User: What is the target, and what is its site like?

Reply: It is a thioesterase domain-containing protein from Pezizomycotina fungi. The site is a largely hydrophobic surface formed by helices near both ends of the chain, bordered by charged residues and a loop leading into a strand.

User: Here are the sequences.

Target: MSPKMVDEAGEILRILGRDWRELVAGSEGYLTDEKRAGLHRHNIVWGEQDSMGHVNNVMYVRFAESARCNWILNYSQHLDPTHQRQWRELLTSRGIGLILKSITVDFKFPMTWPDRISVYHKLRSRPDEATESLVLDVLIISELRQRPAARCLEESVVYDYRTAKKSTLEPFMLHQLRNTFDLQEAAKKESHAKVQHIEQRVRHLETQTWDRPDAKEDFGSAQVP

Starting minibinder, 84 residues: MSRLLKIFREVFPDEEELLSEEDKEILKRIKEMYENGLLDEEEYEEALDIFVFVVMIQYHFRAFFGSPPAFFFFRFFRSFFRRR

Folding the sequences together gives this model.
């Protein structure tokens, strides 16, 4: 490889090291910005393992729950602070709140200490005025392996504790969540385009190095059976 | 140390988590060829650069596409080994 080709290869590797979360998770519509992530590089502690020598399965549910609460709190603190009190109330039993109806966990590989996790949530569908539950996809990423270790599917019911009935979201919440969904769809397109561009750069580099059309290193091997 | 190996160590914290058993065998072969005088230092550094790049690309492309283009690696080393 020429010095110029080594520089190009190096730049590609640095892009992967910087952007791999966006490329892996964003291709599925997860927003990986730290002001939106539920957990970012959260330390796994030794005591979360069980006698099998890896993180106990129930801890994945705890990680998803903590990240869901933080995902909501990001609206309170970063995304819509003018409604800070109302966003925080969603995590309480004092008014309009969220009740987890179900969670399904699909385990991809066992995580071990030491490691860190990043956990992302996304809306499965664009909410409207009639929406009475939030269906969220969850991605739990091992930072050590740079891979999804688990996926979850969560259904949380919008509930009015004052009337003890299912409810719908406040208009300002609906506005924010519809914007989030639109950003999720844009992230899919952007991440997919970035991956395709990286692939094109890799293929270009390959054709100039070890996969040239004019390569002649395969001499006469077909002459003798 | 090869230039791409430096970048790899900046980006990825643990080489063993990245390398398959096949990757380890190829790396062992490259090192043996250098130790036995079949590669000079410049050829060894080049082989390491290509190895690191291909391993990193395959690792990430599995996450993106589910299957990496494995023939890139074999085409290089098939020609390289045949000449040796």
């Amino acid at each position: 490889m020429s010095p110029k080709m080594v520089d190009e290869a190096g730049e590609i590797l640095r892009i992967l090291g910087r952007d791999w979360r966006e490329l892996v998770a964003g291709s599925e519509g997860y927003l990986t910005d730290e002001k939106r992530a539920g957990l970012h590089r959260h330390n796994i502690v030794w005591g979360e393992q069980d006698s099998m020598g890896h993180v106990n399965n129930v801890m994945y549910v705890r990680f998803a729950e903590s990240a869901r609460c933080n995902w909501i709190l990001n609206y309170s603190q970063h995304l819509d602070p003018t409604h800070q009190r109302q966003w925080r109330e969603l995590l309480t039993s004092r008014g309009i709140g969220l009740i987890l109806k179900s969670i399904t966990v699909d385990f991809k590989f066992p995580m071990t200490w030491p490691d860190r996790i990043s956990v992302y949530h996304k809306l499965r569908s664009r909410p409207d005025e009639a929406t009475e539950s939030l269906v969220l996809d969850v991605l739990i990423i091992s930072e050590l392996r740079q891979r999804p270790a688990a996926r979850c599917l969560e259904e949380s019911v919008v509930y009015d504790y004052r009337t003890a009935k299912k409810s719908t979201l406040e208009p300002f919440m609906l506005h924010q969540l519809r914007n989030t969904f639109d950003l999720q769809e844009a992230a899919k397109k952007e991440s997919h385009a970035k991956v395709q561009h990286i692939e094109q750069r890799v293929r270009h580099l390959e054709t100039q190095t070890w996969d040239r059309p004019d390569a002649k290193e395969d001499f006469g091997s077909a002459q003798v059976p | 140390m090869s230039r791409l190996l430096k970048i790899f160590r900046e980006v990825f914290p643990d080489e063993e988590e990245l390398l398959s058993e096949e990757d380890k065998e190829i790396l062992k072969r490259i090192k043996e060829m250098y130790e036995n005088g079949l590669l000079d230092e410049e050829e060894y550094e080049e082989a390491l650069d290509i190895f690191v790049f291909v391993v990193m690309i395959q690792y990430h492309f599995r996450a993106f596409f589910g299957s990496p283009p494995a023939f890139f690696f074999f085409r290089f080393f098939r020609s390289f080994f045949r000449r040796r």

How should I read the outcomes?

Reply: Every structure and binding outcome here is computed, not measured. Each design makes one binder mutation in the best design so far and is compared with it.

User: Tell me if p.Phe53Ile compromises binding.

Reply: Binder Phe53, in helix 3, nestles among target Ala9, Ile12, Leu13, Val202, Leu205 and Trp210. Yes, predicted binding is compromised. The binder shifts, and isoleucine keeps only Ala9 and Trp210 while adding target Met1. It is probably too short to fill the pocket.

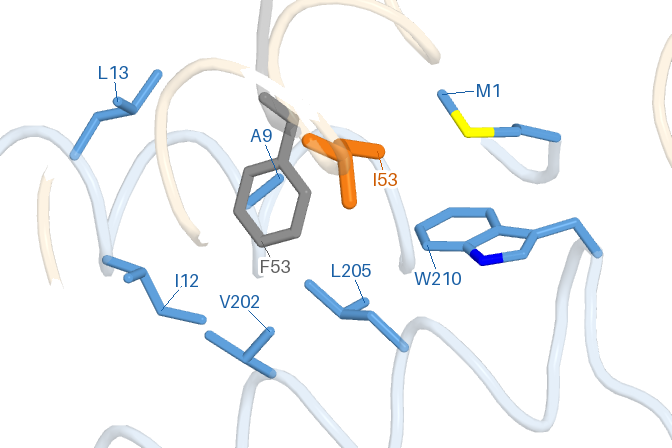
Binder p.Phe53Ile, with the old side chain gray, the new one orange, and target residues including Ala9, Leu13 and Trp210 blue. Throughout, dashed lines are the polar contacts of just the one model drawn; only those that persist from model to model count as bonds in the text.

User: Is the effect of p.Phe72Gly on affinity positive, negative, or null?

Reply: Binder Phe72, in helix 4, rests against target Glu206. The predicted effect is null. Glycine hydrogen-bonds to Glu206 through its backbone, so the ring appears dispensable.

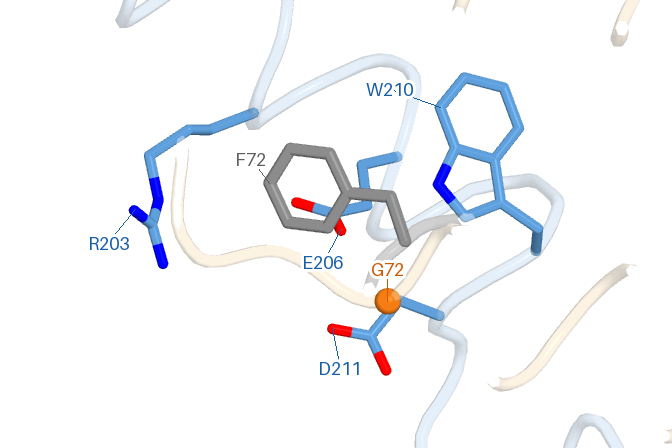
Binder p.Phe72Gly with target Arg203, Glu206, Trp210 and Asp211.

User: Summarise the binding consequence of p.Arg83Asn.

Reply: Binder Arg83, near the end of helix 4, has no stable target contact. Predicted binding is unaltered. Asparagine finds no partner either.

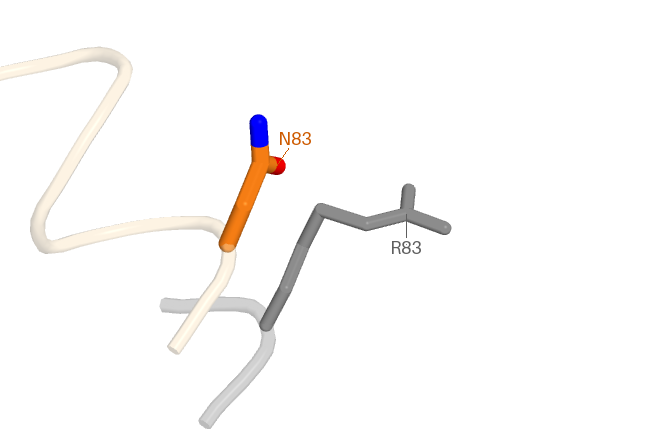
Binder p.Arg83Asn, with the old binder overlaid on the new pose and no target residue near enough to draw.

User: Does p.Ala63Leu compromise binding?

Reply: Binder Ala63, in helix 3, just grazes target Val24 and Arg147. No, modelled binding is intact. Leucine packs against both, but binder Tyr59 loses a backbone hydrogen bond to Arg147, perhaps cancelling the gain.

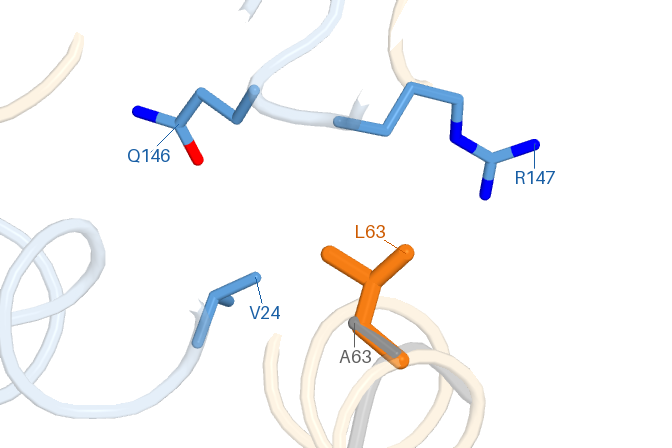
Binder p.Ala63Leu with target Val24, Gln146 and Arg147.

User: Is p.Leu4Gln positive, negative, or null for affinity?

Reply: Binder Leu4, in helix 1, lies against target Val6, Ala9 and Leu13. The predicted effect is negative. Glutamine touches target Gly10 instead, the pose moves, and binder Arg3 and Ile7 lose packing. A polar amide probably suits this greasy patch poorly.

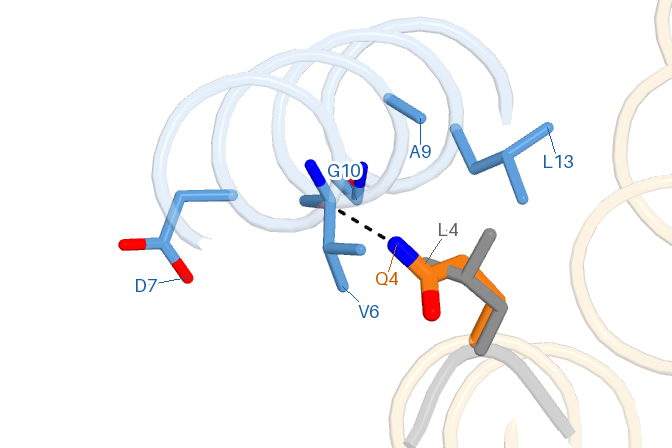
Binder p.Leu4Gln with target Val6, Ala9, Gly10 and Leu13.

User: Summarise what p.Phe71Met does to binding.

Reply: Binder Phe71, in the loop before helix 4, only brushes target Glu206. Computed binding is unaltered. Methionine makes no lasting contact, and there was apparently little to lose.

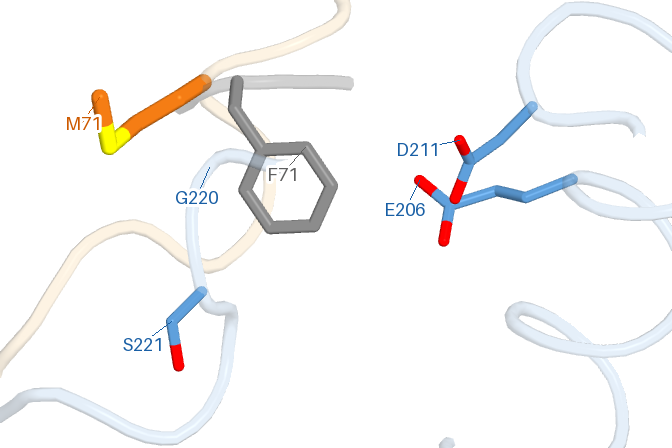
Binder p.Phe71Met with target Glu206, Asp211, Gly220 and Ser221.

User: Tell me if p.Arg3Trp compromises binding.

Reply: Binder Arg3, in helix 1, touches target Val6 and forms a salt bridge with target Asp7. No, binding is predicted to hold. Tryptophan keeps Val6 but loses the bridge. As the pose shifts, binder Phe71 and Phe73 gain contacts while binder Ile50, Phe53 and Arg75 lose some, possibly an even trade.

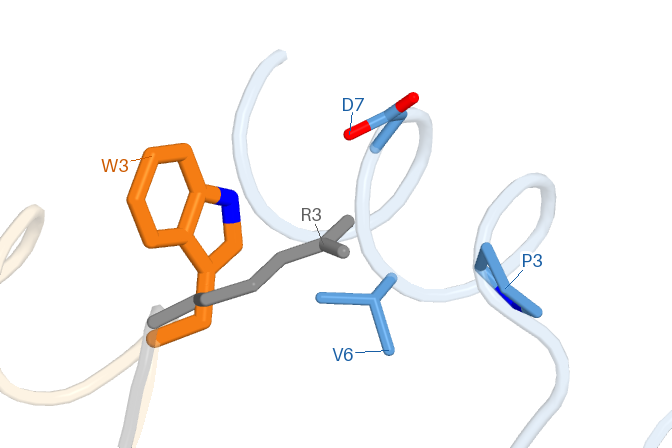
Binder p.Arg3Trp with target Pro3, Val6 and Asp7.

User: Is the effect of p.Phe53Tyr positive, negative, or null?

Reply: Binder Phe53 occupies the hydrophobic pocket spanning target Leu13, Val202 and Trp210. The predicted effect is strongly negative. Tyrosine retains only target Ala9 and Leu205, and binder Phe76 loses target Trp210. The pocket seems to tolerate an added hydroxyl even less than the smaller isoleucine.

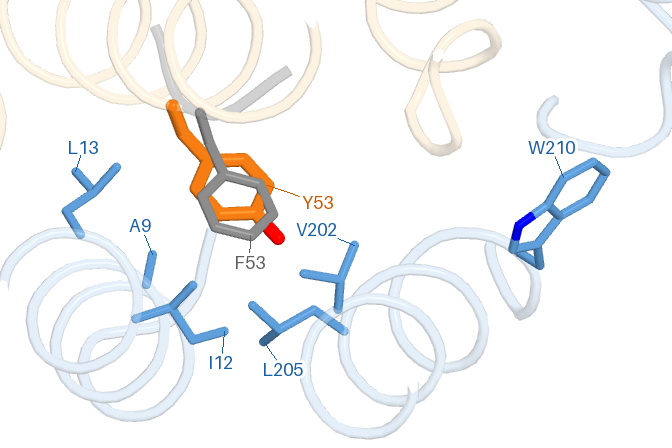
Binder p.Phe53Tyr with target Ala9, Ile12, Leu13, Val202, Leu205 and Trp210.

User: Summarise the binding consequence of p.Leu4Lys.

Reply: Binder Leu4 covers target Val6, Ala9 and Leu13. Predicted binding is greatly reduced. No reliable pose emerges, so the new contacts are unknown. Together with glutamine, this suggests the patch needs a nonpolar partner.

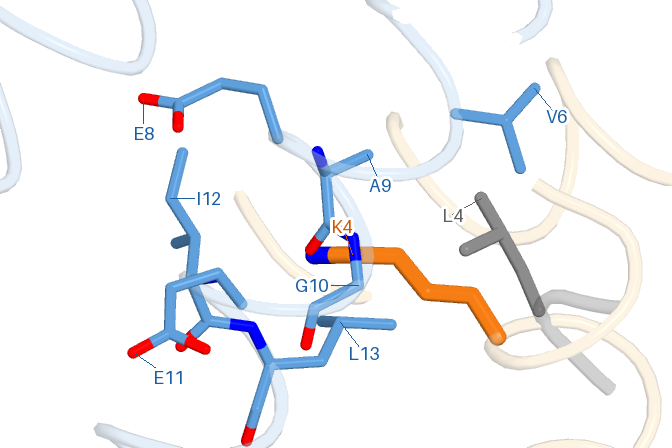
Binder p.Leu4Lys overlaid on the earlier design's pose, with target Val6, Ala9 and Leu13 among those drawn.

User: Does p.Arg83Gln compromise binding?

Reply: Binder Arg83 lacks a consistent target partner. No, predicted binding is intact. Glutamine, like asparagine, stays unengaged, suggesting this position matters little here. The starting sequence remains the best design so far.

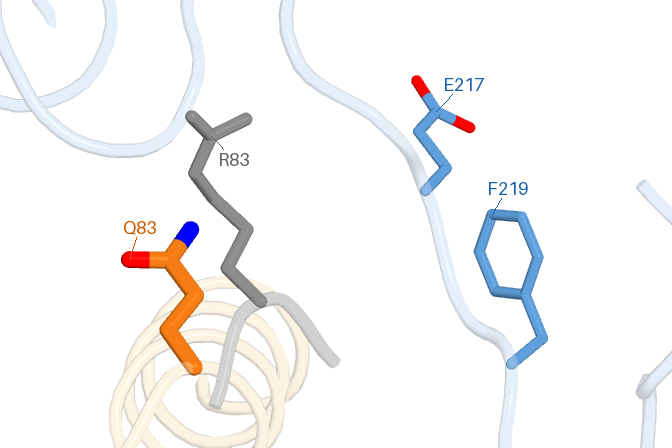
Binder p.Arg83Gln with target Glu217 and Phe219.

User: Is the effect of p.His60Phe on affinity positive, negative, or null?

Reply: Binder His60, in helix 3, sits against target Leu16 and Trp20. The predicted effect is positive. Phenylalanine keeps both and adds target Gln146, although binder Glu17 loses its packing with target Leu144. A nonpolar ring probably matches the leucine and tryptophan better than polar imidazole does. This becomes the best design so far.

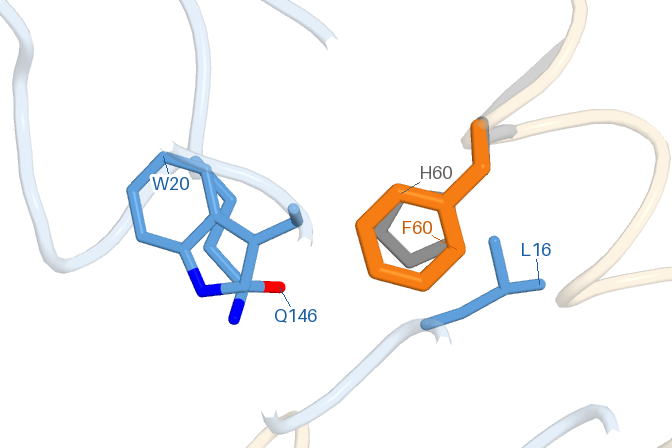
Binder p.His60Phe with target Leu16, Trp20 and Gln146.

User: Summarise the binding consequence of adding p.Leu18Phe.

Reply: Binder Leu18, in the loop after helix 1, skims target Arg145. Modelled binding is reduced. Phenylalanine scarcely reaches target Gln146, and the pose shifts. Binder Ile50 and Phe53 lose target Trp210, and binder Tyr59 loses its backbone bond to target Arg147. The bulkier ring may unsettle the fit while offering little in return.

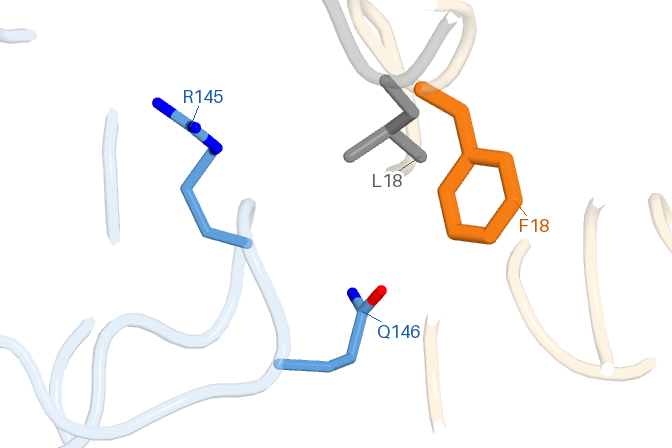
Binder p.Leu18Phe with target Arg145 and Gln146.

User: Tell me if p.Asp14Asn compromises binding.

Reply: Binder Asp14, in that same loop, has only marginal contact with target Leu144. The mutation doesn't compromise predicted binding; it strengthens it. Asparagine packs against Leu144 and hydrogen-bonds to its backbone and to target Gln146. The pose adjusts, with binder Val11 and Phe12 gaining packing and binder Ile7 and Tyr59 losing some. Unlike aspartate, the neutral amide can donate hydrogen bonds, which likely explains the gain. The best design so far now carries p.Asp14Asn/p.His60Phe.

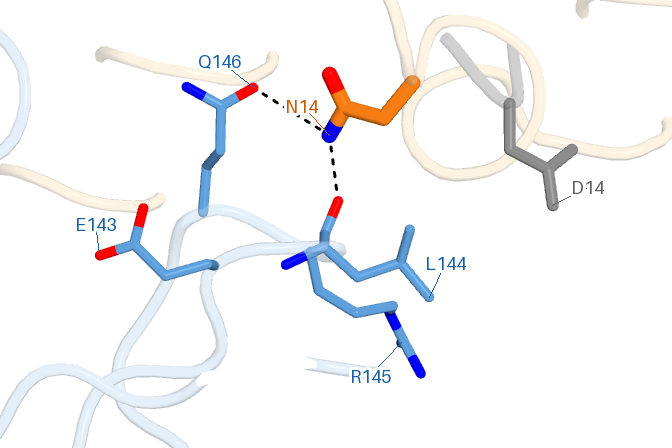
Binder p.Asp14Asn with target Glu143, Leu144, Arg145 and Gln146.

User: Is p.Phe64Met positive, negative, or null for affinity?

Reply: Binder Phe64, in helix 3, contacts target Leu16, Leu23, Val24 and Val195. The computed effect is negative. Methionine keeps all but Leu16. Its slim, flexible chain probably fills this hollow less completely than a ring.

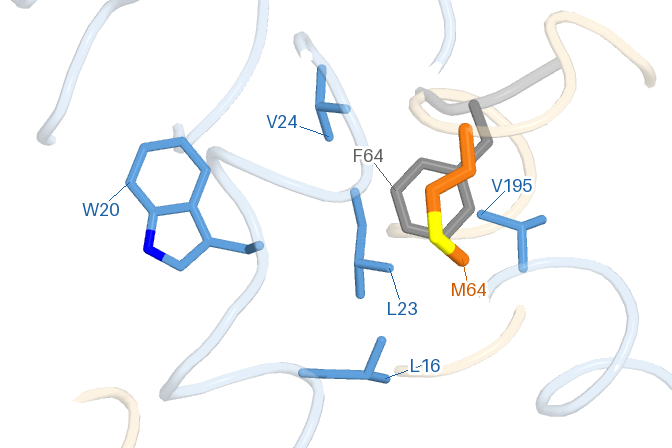
Binder p.Phe64Met with target Leu16, Trp20, Leu23, Val24 and Val195.

User: Summarise what p.Phe12Val does to binding.

Reply: Binder Phe12, just past helix 1, lies across target Leu16, Gly17 and Gln146. Predicted binding is reduced. Valine manages only a glancing contact with Gln146. The binder resettles, gaining contacts through its Pro13 but losing packing through its Val11, Glu17 and Leu18. Valine seems to lack the reach to span the target's helix and strand.

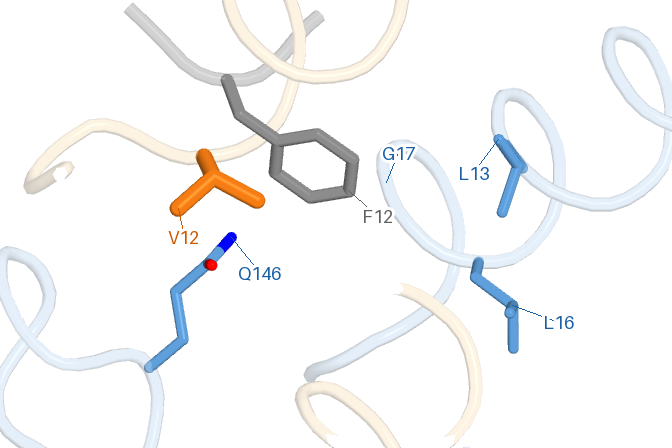
Binder p.Phe12Val with target Leu13, Leu16, Gly17 and Gln146.

User: With binder Asn14 in place, does p.Leu18Phe compromise binding?

Reply: Binder Leu18 now packs against target Arg145. Yes, predicted binding is compromised again. Phenylalanine trades that partner for target Gln146, this time without wider changes. The contacts don't fully explain the loss, but the larger ring appears to fit worse in both settings.

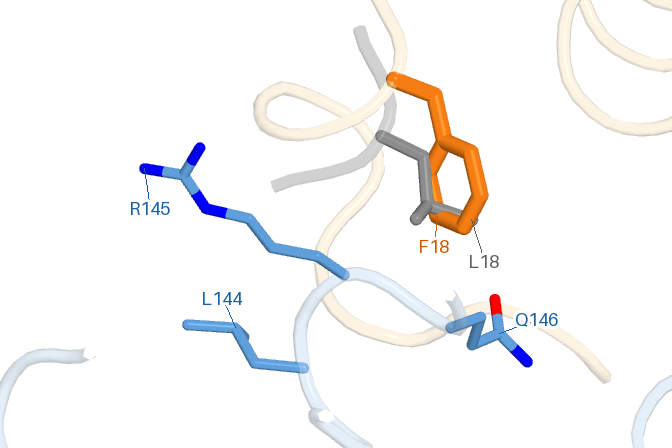
Binder p.Leu18Phe with target Leu144, Arg145 and Gln146.

User: Is the effect of p.Ile7Gln positive, negative, or null?

Reply: Binder Ile7, in helix 1, leans on target Gly10 and Arg14. The predicted effect is strongly negative. Glutamine keeps only Gly10. Isoleucine probably covers the glycine and the arginine's hydrocarbon stem better, though the contact change alone hardly explains so large a drop.

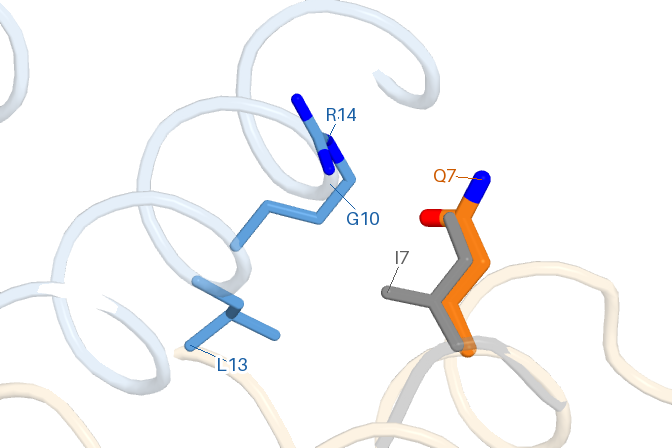
Binder p.Ile7Gln with target Gly10, Leu13 and Arg14.

User: Summarise the binding consequence of p.Phe60Val.

Reply: Binder Phe60 touches target Leu16, Trp20 and Gln146. Expected binding is reduced. Valine reaches only Leu16, and the pose shifts, forming a salt bridge from binder Glu15 to target Arg147 but costing binder Leu4, Glu17 and Leu18 some packing. Taken with histidine, this suggests the position needs size as well as hydrophobicity.

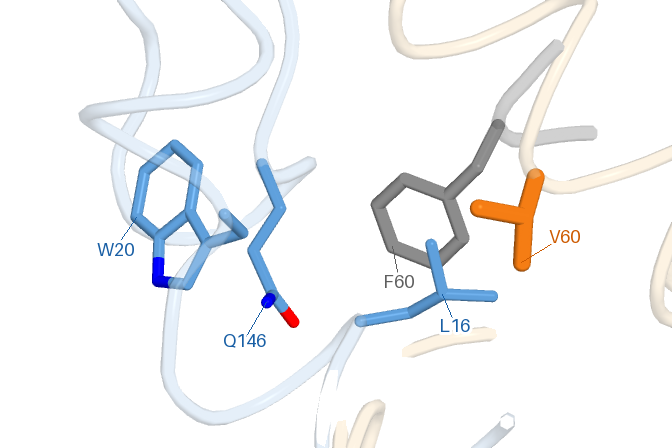
Binder p.Phe60Val with target Leu16, Trp20 and Gln146.

User: Which design is best overall?

Reply: The one carrying p.Asp14Asn/p.His60Phe. It is predicted to bind far better than the start, and its interface is modelled with confidence.

Final sequence: MSRLLKIFREVFPNEEELLSEEDKEILKRIKEMYENGLLDEEEYEEALDIFVFVVMIQYFFRAFFGSPPAFFFFRFFRSFFRRR

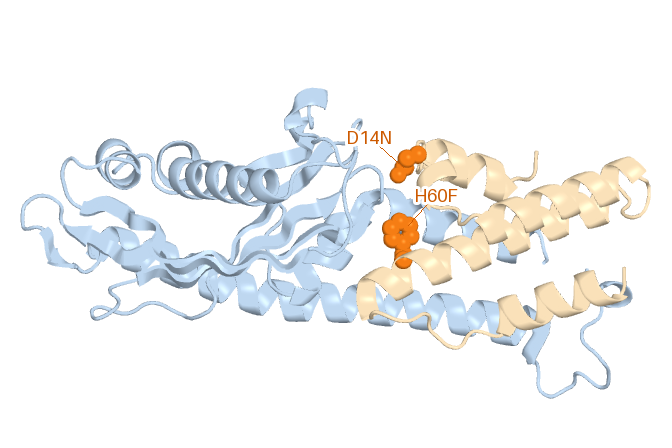
The final complex, with the target pale blue, the binder pale orange, and binder Asn14 and Phe60 as orange spheres.

User: What does this target want from a binder?

Reply: The predictions favor large nonpolar rings along binder helix 3: Phe53 between the target's helices, Phe60 against target Leu16 and Trp20, and Phe64 beside target Leu23, Val24 and Val195. They also favor aliphatic Leu4 and Ile7 on binder helix 1. In the following binder loop, they prefer Phe12 for reach, Asn14 for hydrogen bonds to target Leu144 and Gln146, and leucine over phenylalanine at position 18.

They argue against polar or charged replacements at binder position 4, a polar amide at 7, a hydroxyl at 53, and smaller side chains at 12, 53, 60 or 64. Binder positions 3, 63, 71, 72 and 83 tolerate the mutations tried in the starting design, but with no predicted gain.